# Mutating an antibody Fv against an archaeal thioredoxin

The target is a thioredoxin from Archaea, a member of a family of small redox proteins. Its binding site lies mostly on loops: an acidic stretch, the aromatic ring of a tryptophan and a neighbouring, partly hydrophobic segment. A few helical residues border it.

Target sequence: MLHLNSSNFYEVLNKYPLVVVDFWAEWCMPCRALEPILESIFKKYAGKAIFAKLNVDDEPEIASRGGITNIPTIIVYGNGKEVERFVGFSPFTIYGLEEALRRLSRW

Starting antibody Fv: VH: QVQLVQSGAEVAKPGTSVKLSCKASGYTGLITNLQWVKQRPGQGLEWIGTIRPVLRIIGYAQKFQGKATLTADKSSKTVYMHLSSLASEDSAVYYCARRGGRKEKKILYWGQGTSVTVSS VL: DIVMTQSHLSMSTSLGDPVSITCKASQDISIILAWYQQKPGQSPRRLIYSSSKRIIGVPDRFTGSGAGTDFTFTISSVQAEDLAVYYCQQLSDDVQTFGGGTKLEIK

Computed backbone of the complex, before any changes:
């Protein structure tokens, strides 16, 4: 998955029509548990969506601007705009993300 | 230059409270993680708690629950620790430390320490 | 709270010799561990983060290794200025406990 920072965050969101961003930190055990699951989903959507990560400790201004108050938070961006947000590690986050990708990756 | 500047030494009576401050100075971003650490004379480091103002998450060591309260001032880069019901075992040096951002390569910046003396 | 145990309160070594300091976590903390040096009369200094990554400016003789529950900090060739107490700290959750410290004495 792509690593986002202040130099590429907005460029990536504007360049690609469908971007999934995982907001995380090293001290967040649910964030670390979610990563292999996101990798599996990413492989299913290779060529259709960009999967990326943003470390909230490395990029606090981006996290603050995005209203990130809990982690993990998964935000789906469609054409540079937030279209879905999933907070926390749960089956609803995983199924919700997969449903959103099915819907957003078609005509 | 990035610094953490802590408030001055405190002398307090048992049963009272003190409020210590830790202020980031220089060109720094938002405080993402700031921890407080206790060290009694000749003893090791004890983690008290970490405040994460952006995420609004505070963690405390079980030993310091009810003893220490961490707060942050959103308009300044200042974090506070309130110590309540002071006793002789609270006499120590108290450090604050914060994590740097991506450009700072995970450096931990330490304050100079604040000495608290609880005297009868 | 996760308990971090440094089994040796002190260790003696000779100049130029290697020394290893161990730290054990009461539960799996992955690699989310830092090592600190505190010289007499000074604030602590972080040397290692993420188990094995050196902070910029830290000499190459300082290394770290380990994952899960067992961690090692090594000084490959001890120098006089290495007289200090060394601490591990786990950073894997909201509670970020220190080990008890290991004092390095040089003979």
């Amino acid at each position: 998955m792509l690593h986002l920072n202040s130099s590429n965050f907005y460029e990536v969101l504007n360049k690609y029509p469908l971007v999934v961003v995982d907001f995380w930190a090293e001290w967040c055990m649910p964030c670390r548990a979610l990563e292999p699951i996101l990798e599996s989903i990413f492989k299913k959507y290779a060529g259709k969506a960009i999967f990326a990560k943003l470390n909230v400790d490395d990029e606090p201004e981006i996290a603050s601007r995005g209203g990130i108050t809990n982690i993990p938070t998964i935000i789906v961006y469609g054409n540079g705009k937030e279209v879905e947000r999933f907070v926390g590690f749960s089956p609803f986050t995983i199924y919700g993300l997969e449903e959103a990708l099915r819907r957003l990756s078609r005509w | 230059q990035v610094q953490l500047v802590q408030s001055g030494a405190e002398v307090a009576k048992p049963g009272t409270s003190v409020k210590l401050s830790c202020k980031a100075s220089g060109y720094t971003g938002l405080i993402t993680n700031l921890q407080w650490v206790k060290q009694r004379p000749g003893q090791g480091l004890e983690w008290i708690g970490t405040i994460r103002p952006v995420l609004r998450i505070i963690g405390y060591a079980q030993k310091f629950q009810g003893k220490a309260t961490l707060t942050a001032d959103k308009s300044s880069k200042t974090v506070y620790m309130h110590l309540s019901s002071l006793a002789s075992e609270d006499s120590a040096v108290y450090y604050c430390a914060r994590r740097g951002g991506r450009k700072e390569k995970k450096i931990l910046y330490w304050g100079q320490g604040t000495s608290v003396t609880v005297s009868s | 709270d996760i308990v971090m145990t440094q089994s040796h309160l002190s260790m003696s070594t000779s100049l130029g010799d290697p020394v290893s300091i161990t730290c054990k976590a009461s539960q799996d903390i992955s690699i989310i561990l830092a090592w600190y040096q505190q010289k007499p009369g000074q604030s602590p200094r972080r040397l290692i983060y993420s188990s094995s990554k050196r902070i910029i400016g830290v000499p190459d003789r300082f290394t770290g290794s380990g994952a899960g529950t067992d961690f090692t900090f090594t000084i490959s060739s001890v120098q006089a200025e290495d007289l200090a107490v060394y601490y591990c700290q786990q950073l894997s959750d909201d509670v970020q406990t220190f080990g008890g410290g290991t004092k390095l004495e040089i003979k």

Binder residues carry the prefix H: (heavy chain) or L: (light chain), and target residues have none. Numbering is sequential along each chain. All structures and outcomes here are computed predictions, so real binding may differ.

At the start, CDR-H3 faces the acidic Glu26, Asp57, Asp58 and Glu59, and CDR-H2 lies against Trp27. CDR-H1 reaches Asp57, Pro60 and Glu61, while CDR-L1 meets Arg32. Each trial is built on and compared with the current lead, initially this design.

## Trial 1: L:Leu91Gly

With L:Leu91Gly, predicted affinity goes up. This CDR-L3 position only grazes Trp27 before and after, so the gain appears indirect. H:Arg99 adds a salt bridge to Glu26, H:Arg102 forms a backbone hydrogen bond with Asp58, and L:Ile31 meets Arg32. Removing the side chain may let nearby loops settle closer. The variant becomes the current lead.

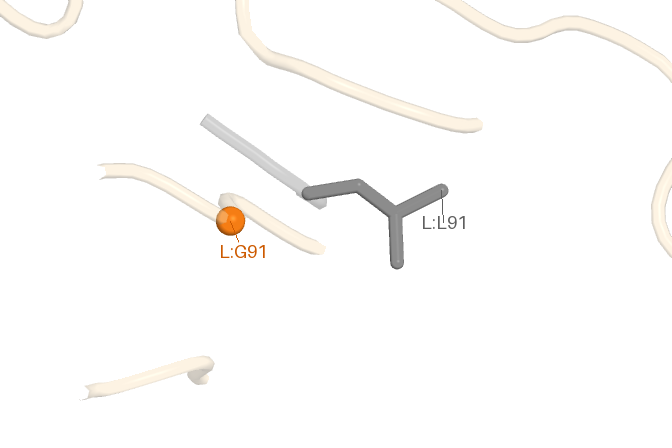
L:Leu91Gly, with no target residue near enough to draw; close-ups show old side chains in gray, new ones in orange and target residues in blue. Dashes in these pictures mark polar contacts in a single prediction; the text follows the consensus of the predictions, so the two can differ.

## Trial 2: H:Arg52Tyr + L:Ile29Leu + L:Ser30Asn

One would expect H:Arg52Tyr + L:Ile29Leu + L:Ser30Asn to bind far more weakly than the current lead. In CDR-H2, tyrosine rests against Trp27 as arginine did. The mutated CDR-L1 positions lose their faint contacts around Met29 and Arg32. The binder shifts, and H:Leu30 leaves Pro60 and Glu61. No single mutation can be blamed, and none is kept.

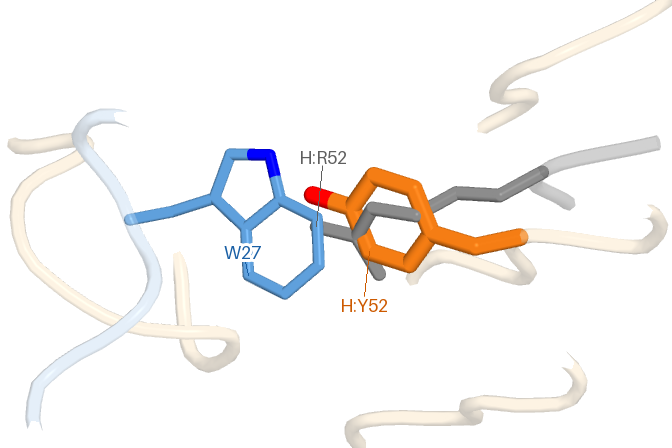
H:Arg52Tyr beside target Trp27.

## Trial 3: L:Ile32Val

For L:Ile32Val, the prediction is reduced binding. This CDR-L1 isoleucine touches Trp27, Met29 and Arg32. Valine, a carbon smaller, no longer reaches Met29, which suggests that the full length of the hydrophobic side chain is useful. Isoleucine stays.

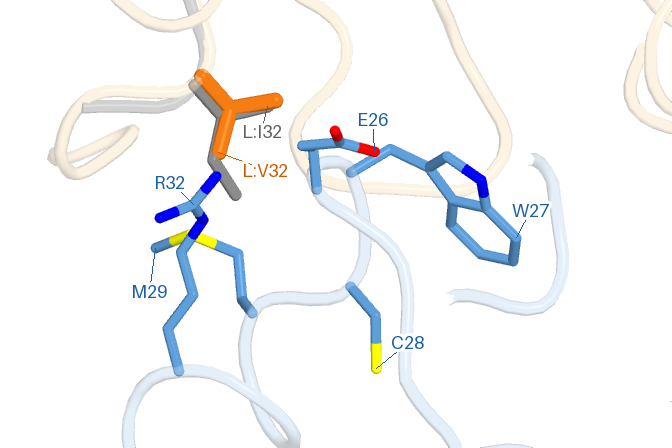
L:Ile32Val with target Glu26, Trp27, Cys28, Met29 and Arg32.

## Trial 4: H:Gly101Thr + H:Lys106Arg

With H:Gly101Thr + H:Lys106Arg, predicted affinity goes down. Within CDR-H3, threonine presses against Asp58, which glycine only brushed, and arginine preserves the lysine's salt bridges to Glu26 and Asp58. H:Arg102 gains a salt bridge to Asp58, but H:Arg99 loses its own, and both H:Arg99 and H:Asn33 lose hydrogen bonds to Asp57. The added bulk may rearrange the polar network unfavorably. The current lead is unchanged.

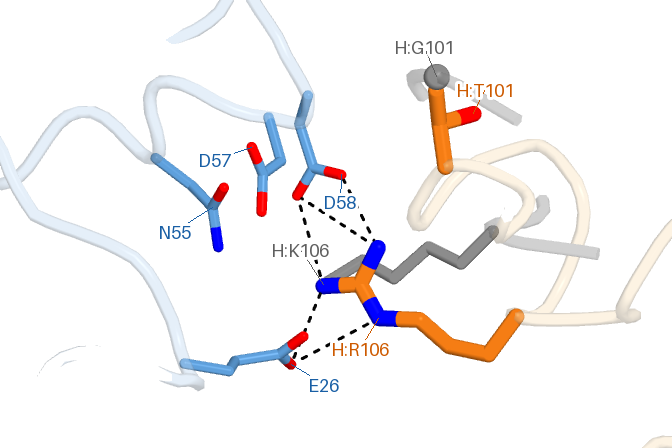
H:Gly101Thr and H:Lys106Arg with target Glu26, Asn55, Asp57 and Asp58.

## Trial 5: H:Thr32Ser + H:Arg52Tyr

One would expect H:Thr32Ser + H:Arg52Tyr to bind more weakly. The CDR-H1 serine keeps the contacts with Asp57 and Pro60 and adds a hydrogen bond to Asp57, while tyrosine again meets Trp27. However, H:Asn33 and H:Arg99 lose their hydrogen bonds to Asp57, and H:Arg99 releases Glu26. A new bond can thus come with losses nearby. Neither mutation is kept.

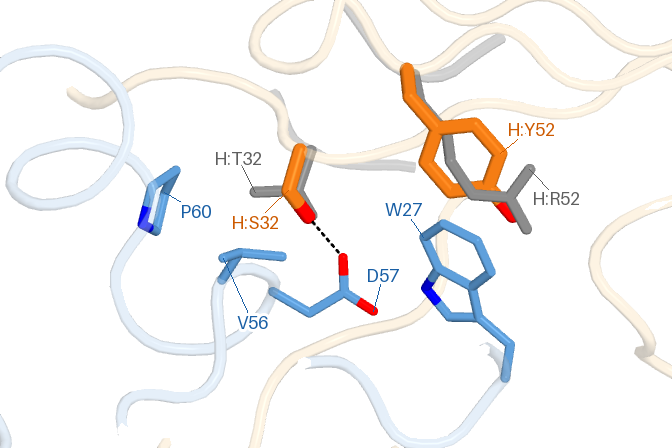
H:Thr32Ser and H:Arg52Tyr with target Trp27, Val56, Asp57 and Pro60.

## Trial 6: H:Arg102Lys

For H:Arg102Lys, the prediction is reduced binding. This CDR-H3 arginine touches Asn5, hydrogen-bonds to Ser6 and the Asp58 backbone, and forms a salt bridge with Glu59. Lysine merely lies against Asp58. Since the charge is the same, the likely difference is arginine's broad guanidinium group, which can engage several partners at once. Arginine stays.

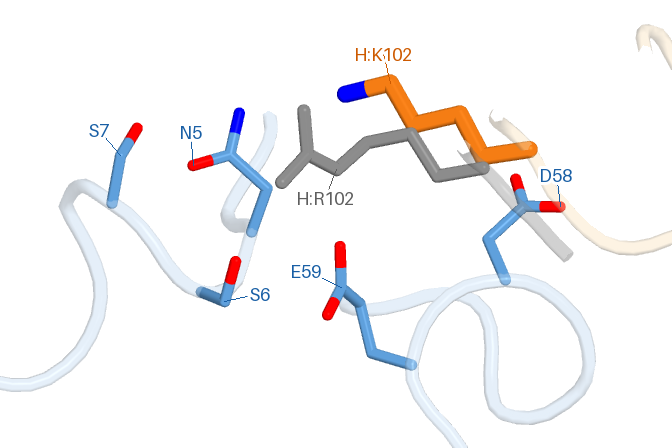
H:Arg102Lys with target Asn5, Ser6, Ser7, Asp58 and Glu59.

## Trial 7: H:Gly101Thr + L:Asp94Leu

With H:Gly101Thr + L:Asp94Leu, predicted affinity goes up. Threonine this time sits against Pro60. In CDR-L3, leucine replaces an aspartate that had no lasting contact and covers Trp27, a natural partner for a nonpolar side chain. H:Ile57 also meets Trp27, and the L:Ser92 backbone hydrogen-bonds to Arg32.

Either mutation may supply the gain. The hydrogen bond from H:Asn33 to Asp57 disappears here too, so it seems dispensable. Both mutations enter the current lead.

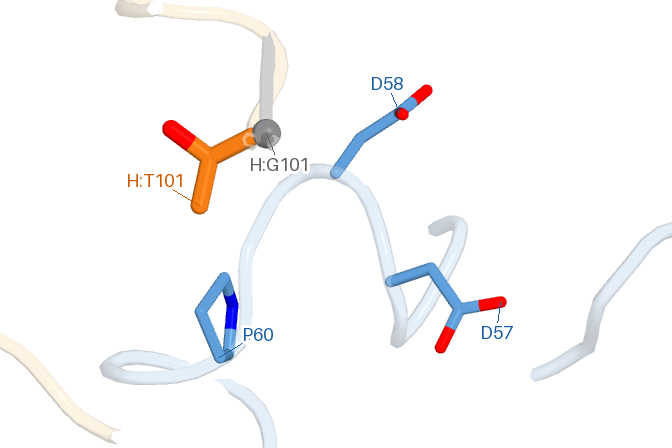
H:Gly101Thr with target Asp57, Asp58 and Pro60.

## Trial 8: H:Arg102Gln + L:Ile32Thr

One would expect H:Arg102Gln + L:Ile32Thr to bind more weakly. Neutral glutamine holds on to Asp58, including the backbone hydrogen bond, but gives up Asn5, Ser6 and Glu59. The smaller, more polar threonine keeps the isoleucine's contact with Glu26 but loses Arg32. Both losses echo the single mutations at these positions, and the pair is dropped.

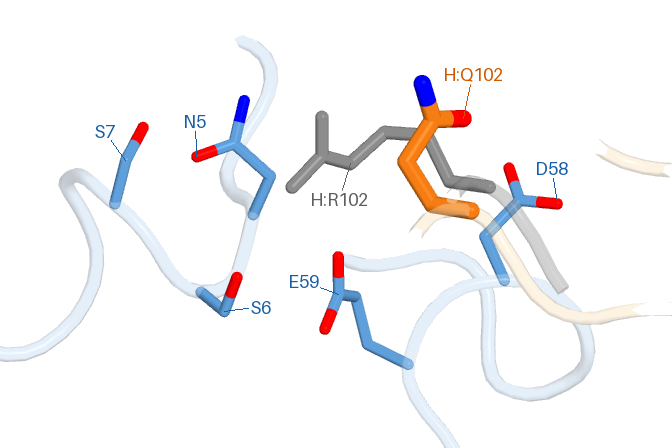
H:Arg102Gln with target Asn5, Ser6, Ser7, Asp58 and Glu59.

## Trial 9: H:Leu30Lys + H:Leu55Phe + L:Asp93Asn

For H:Leu30Lys + H:Leu55Phe + L:Asp93Asn, the prediction is enhanced binding. In CDR-H2, leucine touched Trp27 and Thr69, whereas the phenylalanine ring also spreads over Val56, Ile68, Asn70 and Ile71. The CDR-L3 asparagine settles against Met29, which the charged aspartate only skimmed. In CDR-H1, lysine gives up the leucine's contacts with Pro60 and Glu61.

Filling the hydrophobic patch is a plausible source of the gain, although it is not tested alone. All three mutations join the current lead.

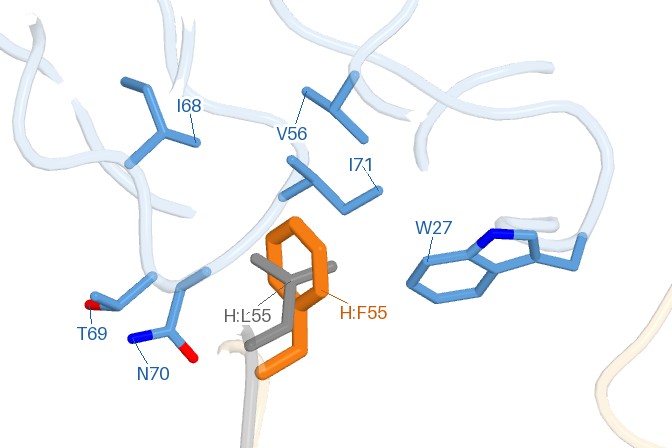
H:Leu55Phe with target Trp27, Val56, Ile68, Thr69, Asn70 and Ile71.

## Trial 10: H:Phe55Trp + H:Ile57Phe + H:Lys106Val

With H:Phe55Trp + H:Ile57Phe + H:Lys106Val, predicted affinity falls sharply. The complex cannot be modelled reliably, so there are no new contacts to interpret. Larger rings may crowd the surface around Trp27, and valine cannot replace the lysine's salt bridge to Asp58, but these remain conjectures. The variant is discarded.

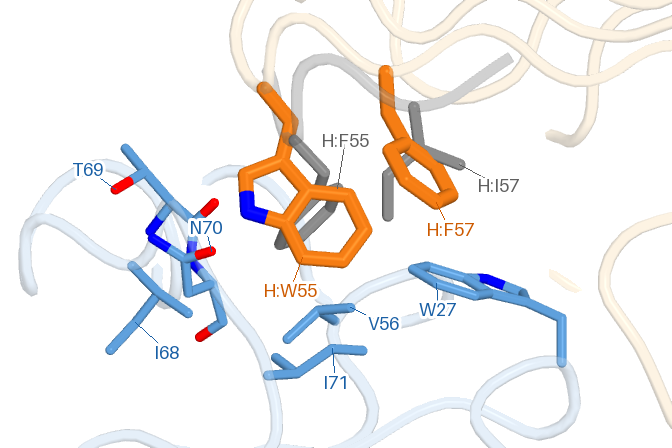
H:Phe55Trp and H:Ile57Phe, laid onto the earlier design's pose, with target Trp27, Val56, Ile68, Thr69, Asn70 and Ile71.

## Trial 11: H:Lys106His

One would expect H:Lys106His to bind far more weakly. Histidine is shorter than lysine and mostly uncharged at neutral pH. It loses the salt bridge to Asp58 and finds no stable partner. The binder moves, taking H:Phe55 off Trp27 and Asn70. This single mutation suggests that the lysine helps position the whole interface, and lysine stays.

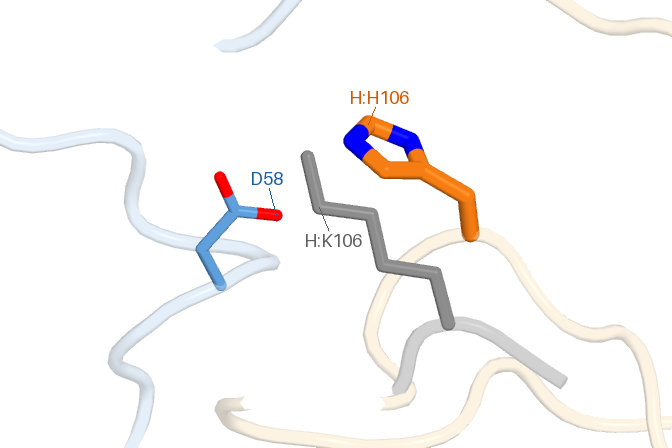
H:Lys106His beside target Asp58.

## Trial 12: H:Thr101Gln + H:Arg102Asn + L:Leu94Val

For H:Thr101Gln + H:Arg102Asn + L:Leu94Val, the prediction is reduced binding. Valine still reaches Trp27, but glutamine leaves Pro60 and the short, neutral asparagine keeps none of the arginine's contacts. H:Arg99 also loses its salt bridge to Glu26 and forms one with Asp57. The contacts point toward CDR-H3 as the cause without isolating it. None of these mutations is kept.

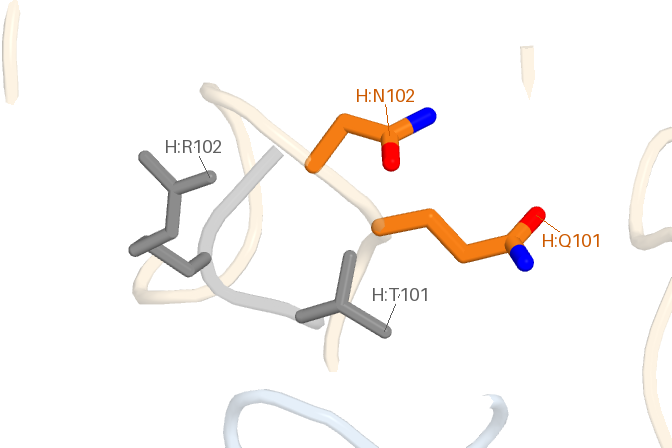
H:Thr101Gln and H:Arg102Asn, with the old binder laid onto the new pose and no target residue near enough to draw.

## Trial 13: H:Phe55Leu + H:Glu104Gly + L:Asn93Asp

With H:Phe55Leu + H:Glu104Gly + L:Asn93Asp, predicted affinity goes down. Leucine retreats to Trp27 and Thr69, and aspartate leaves Met29. In CDR-H3, glycine replaces a glutamate with no persistent contact and only skims Asn5, Ser6 and Ser7. The binder shifts, parting H:Thr101 from Pro60 and H:Arg102 from Asn5. Reduced packing, a more flexible loop or both could be responsible. The current lead stands.

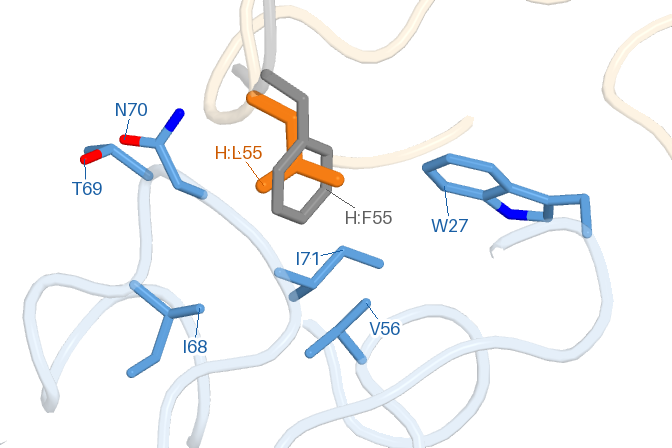
H:Phe55Leu with target Trp27, Val56, Ile68, Thr69, Asn70 and Ile71.

## Trial 14: H:Thr101Ile + L:Gly91Asn

One would expect H:Thr101Ile + L:Gly91Asn to bind far more weakly. Isoleucine loses Pro60, while asparagine, like glycine, hardly meets Glu26 and Trp27. The salt bridge from H:Arg99 to Glu26 and the backbone bond from H:Arg102 to Asp58 both vanish. These appeared with L:Gly91 in trial 1, so a side chain here may obstruct them, although trial 12 lost them with the glycine intact. The pair is dropped.

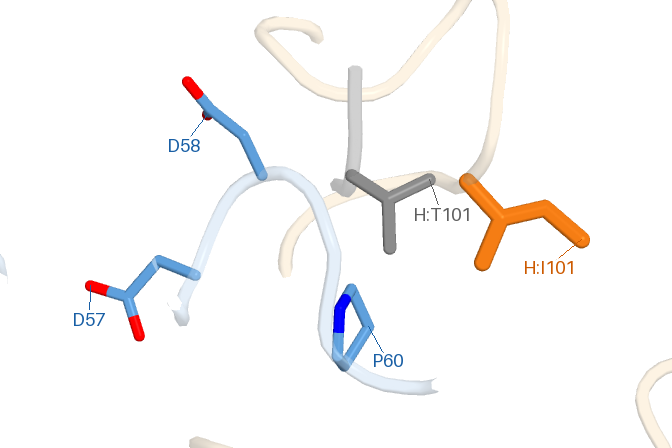
H:Thr101Ile with target Asp57, Asp58 and Pro60.

## Trial 15: H:Phe55Leu + L:Ile31Thr + L:Asn93Asp

For H:Phe55Leu + L:Ile31Thr + L:Asn93Asp, the prediction is reduced binding. The CDR-L1 position has no sustained contact with either side chain. Leucine again covers less of the hydrophobic patch, aspartate only brushes Trp27 and Met29, and H:Val54 leaves Thr69. Together with trial 13, this supports H:Phe55 and L:Asn93 as a pair without separating their contributions. The current lead is retained.

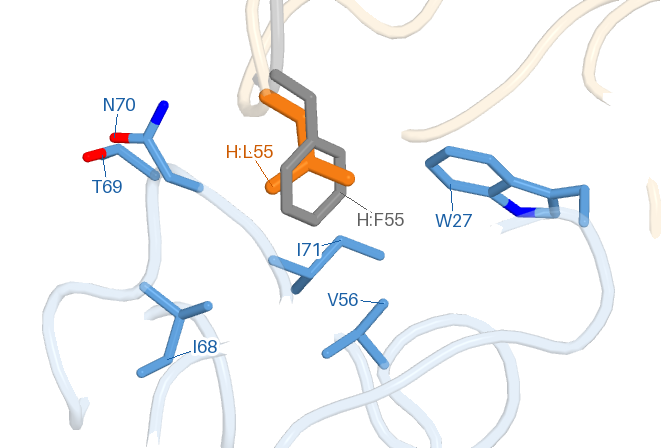
H:Phe55Leu with target Trp27, Val56, Ile68, Thr69, Asn70 and Ile71.

## Trial 16: H:Arg99Ile + H:Gly100Lys + L:Ser92Ala

With H:Arg99Ile + H:Gly100Lys + L:Ser92Ala, predicted affinity falls sharply. In CDR-H3, isoleucine forfeits the arginine's salt bridges to Glu26 and Asp58 and its contact with Asp57. Lysine, replacing a glycine that grazed Asp57, finds no partner, so moving the charge along the loop does not appear to compensate. The CDR-L3 alanine preserves the hydrogen bond to Arg32, which uses the backbone. The variant is set aside.

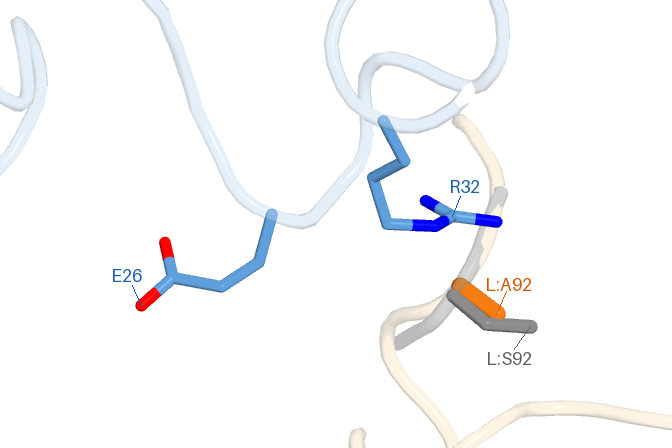
L:Ser92Ala with target Glu26 and Arg32.

## Trial 17: H:Ile57Leu

One would expect H:Ile57Leu to bind about as tightly as the current lead. Both isomers lie against Trp27, suggesting that this CDR-H2 position tolerates a change in branching. With no clear gain, isoleucine stays.

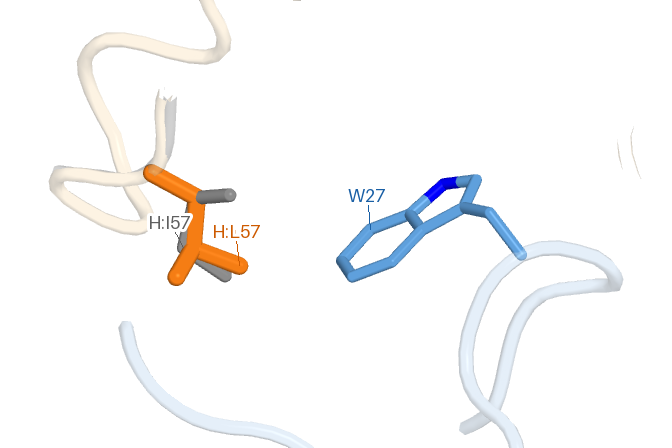
H:Ile57Leu beside target Trp27.

## The final design

The best design is the one from trial 9. It carries H:Leu30Lys + H:Leu55Phe + H:Gly101Thr + L:Leu91Gly + L:Asp93Asn + L:Asp94Leu. Its interface is modelled with confidence, and it is predicted to bind far better than the starting Fv.

Final sequence: VH: QVQLVQSGAEVAKPGTSVKLSCKASGYTGKITNLQWVKQRPGQGLEWIGTIRPVFRIIGYAQKFQGKATLTADKSSKTVYMHLSSLASEDSAVYYCARRGTRKEKKILYWGQGTSVTVSS VL: DIVMTQSHLSMSTSLGDPVSITCKASQDISIILAWYQQKPGQSPRRLIYSSSKRIIGVPDRFTGSGAGTDFTFTISSVQAEDLAVYYCQQGSNLVQTFGGGTKLEIK

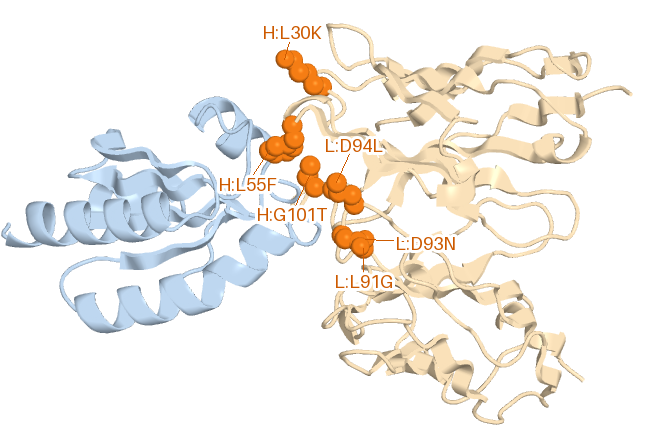
The whole final complex, with the target in pale blue, the binder in pale orange and side chains that differ from the start as orange spheres.

## What this target wants from a binder

At the acidic surface, the predictions favor long, positively charged side chains in specific places. H:Arg99 bridges Glu26 and Asp58, H:Arg102 links Asn5, Ser6 and Glu59, and H:Lys106 holds Asp58. Single mutations give the clearest evidence for the last two. Charge alone seems insufficient, since lysine does not substitute for H:Arg102.

Around Trp27, they favor nonpolar packing: the H:Phe55 ring extending toward Val56, Ile68 and Ile71, isoleucine or leucine at H:57, and leucine at L:94. At the edges they favor L:Ile32 by Glu26 and Arg32, neutral L:Asn93 by Met29, compact H:Thr101 by Pro60, and glycine at L:91. The support for H:Phe55, H:Thr101, L:Asn93 and L:Leu94 comes only from combined mutations.

The predictions disfavor neutralizing the basic CDR-H3 anchors or shortening L:Ile32. Less certainly, they also disfavor tyrosine at H:52, larger rings at H:55 and H:57, and added bulk at H:101 or L:91.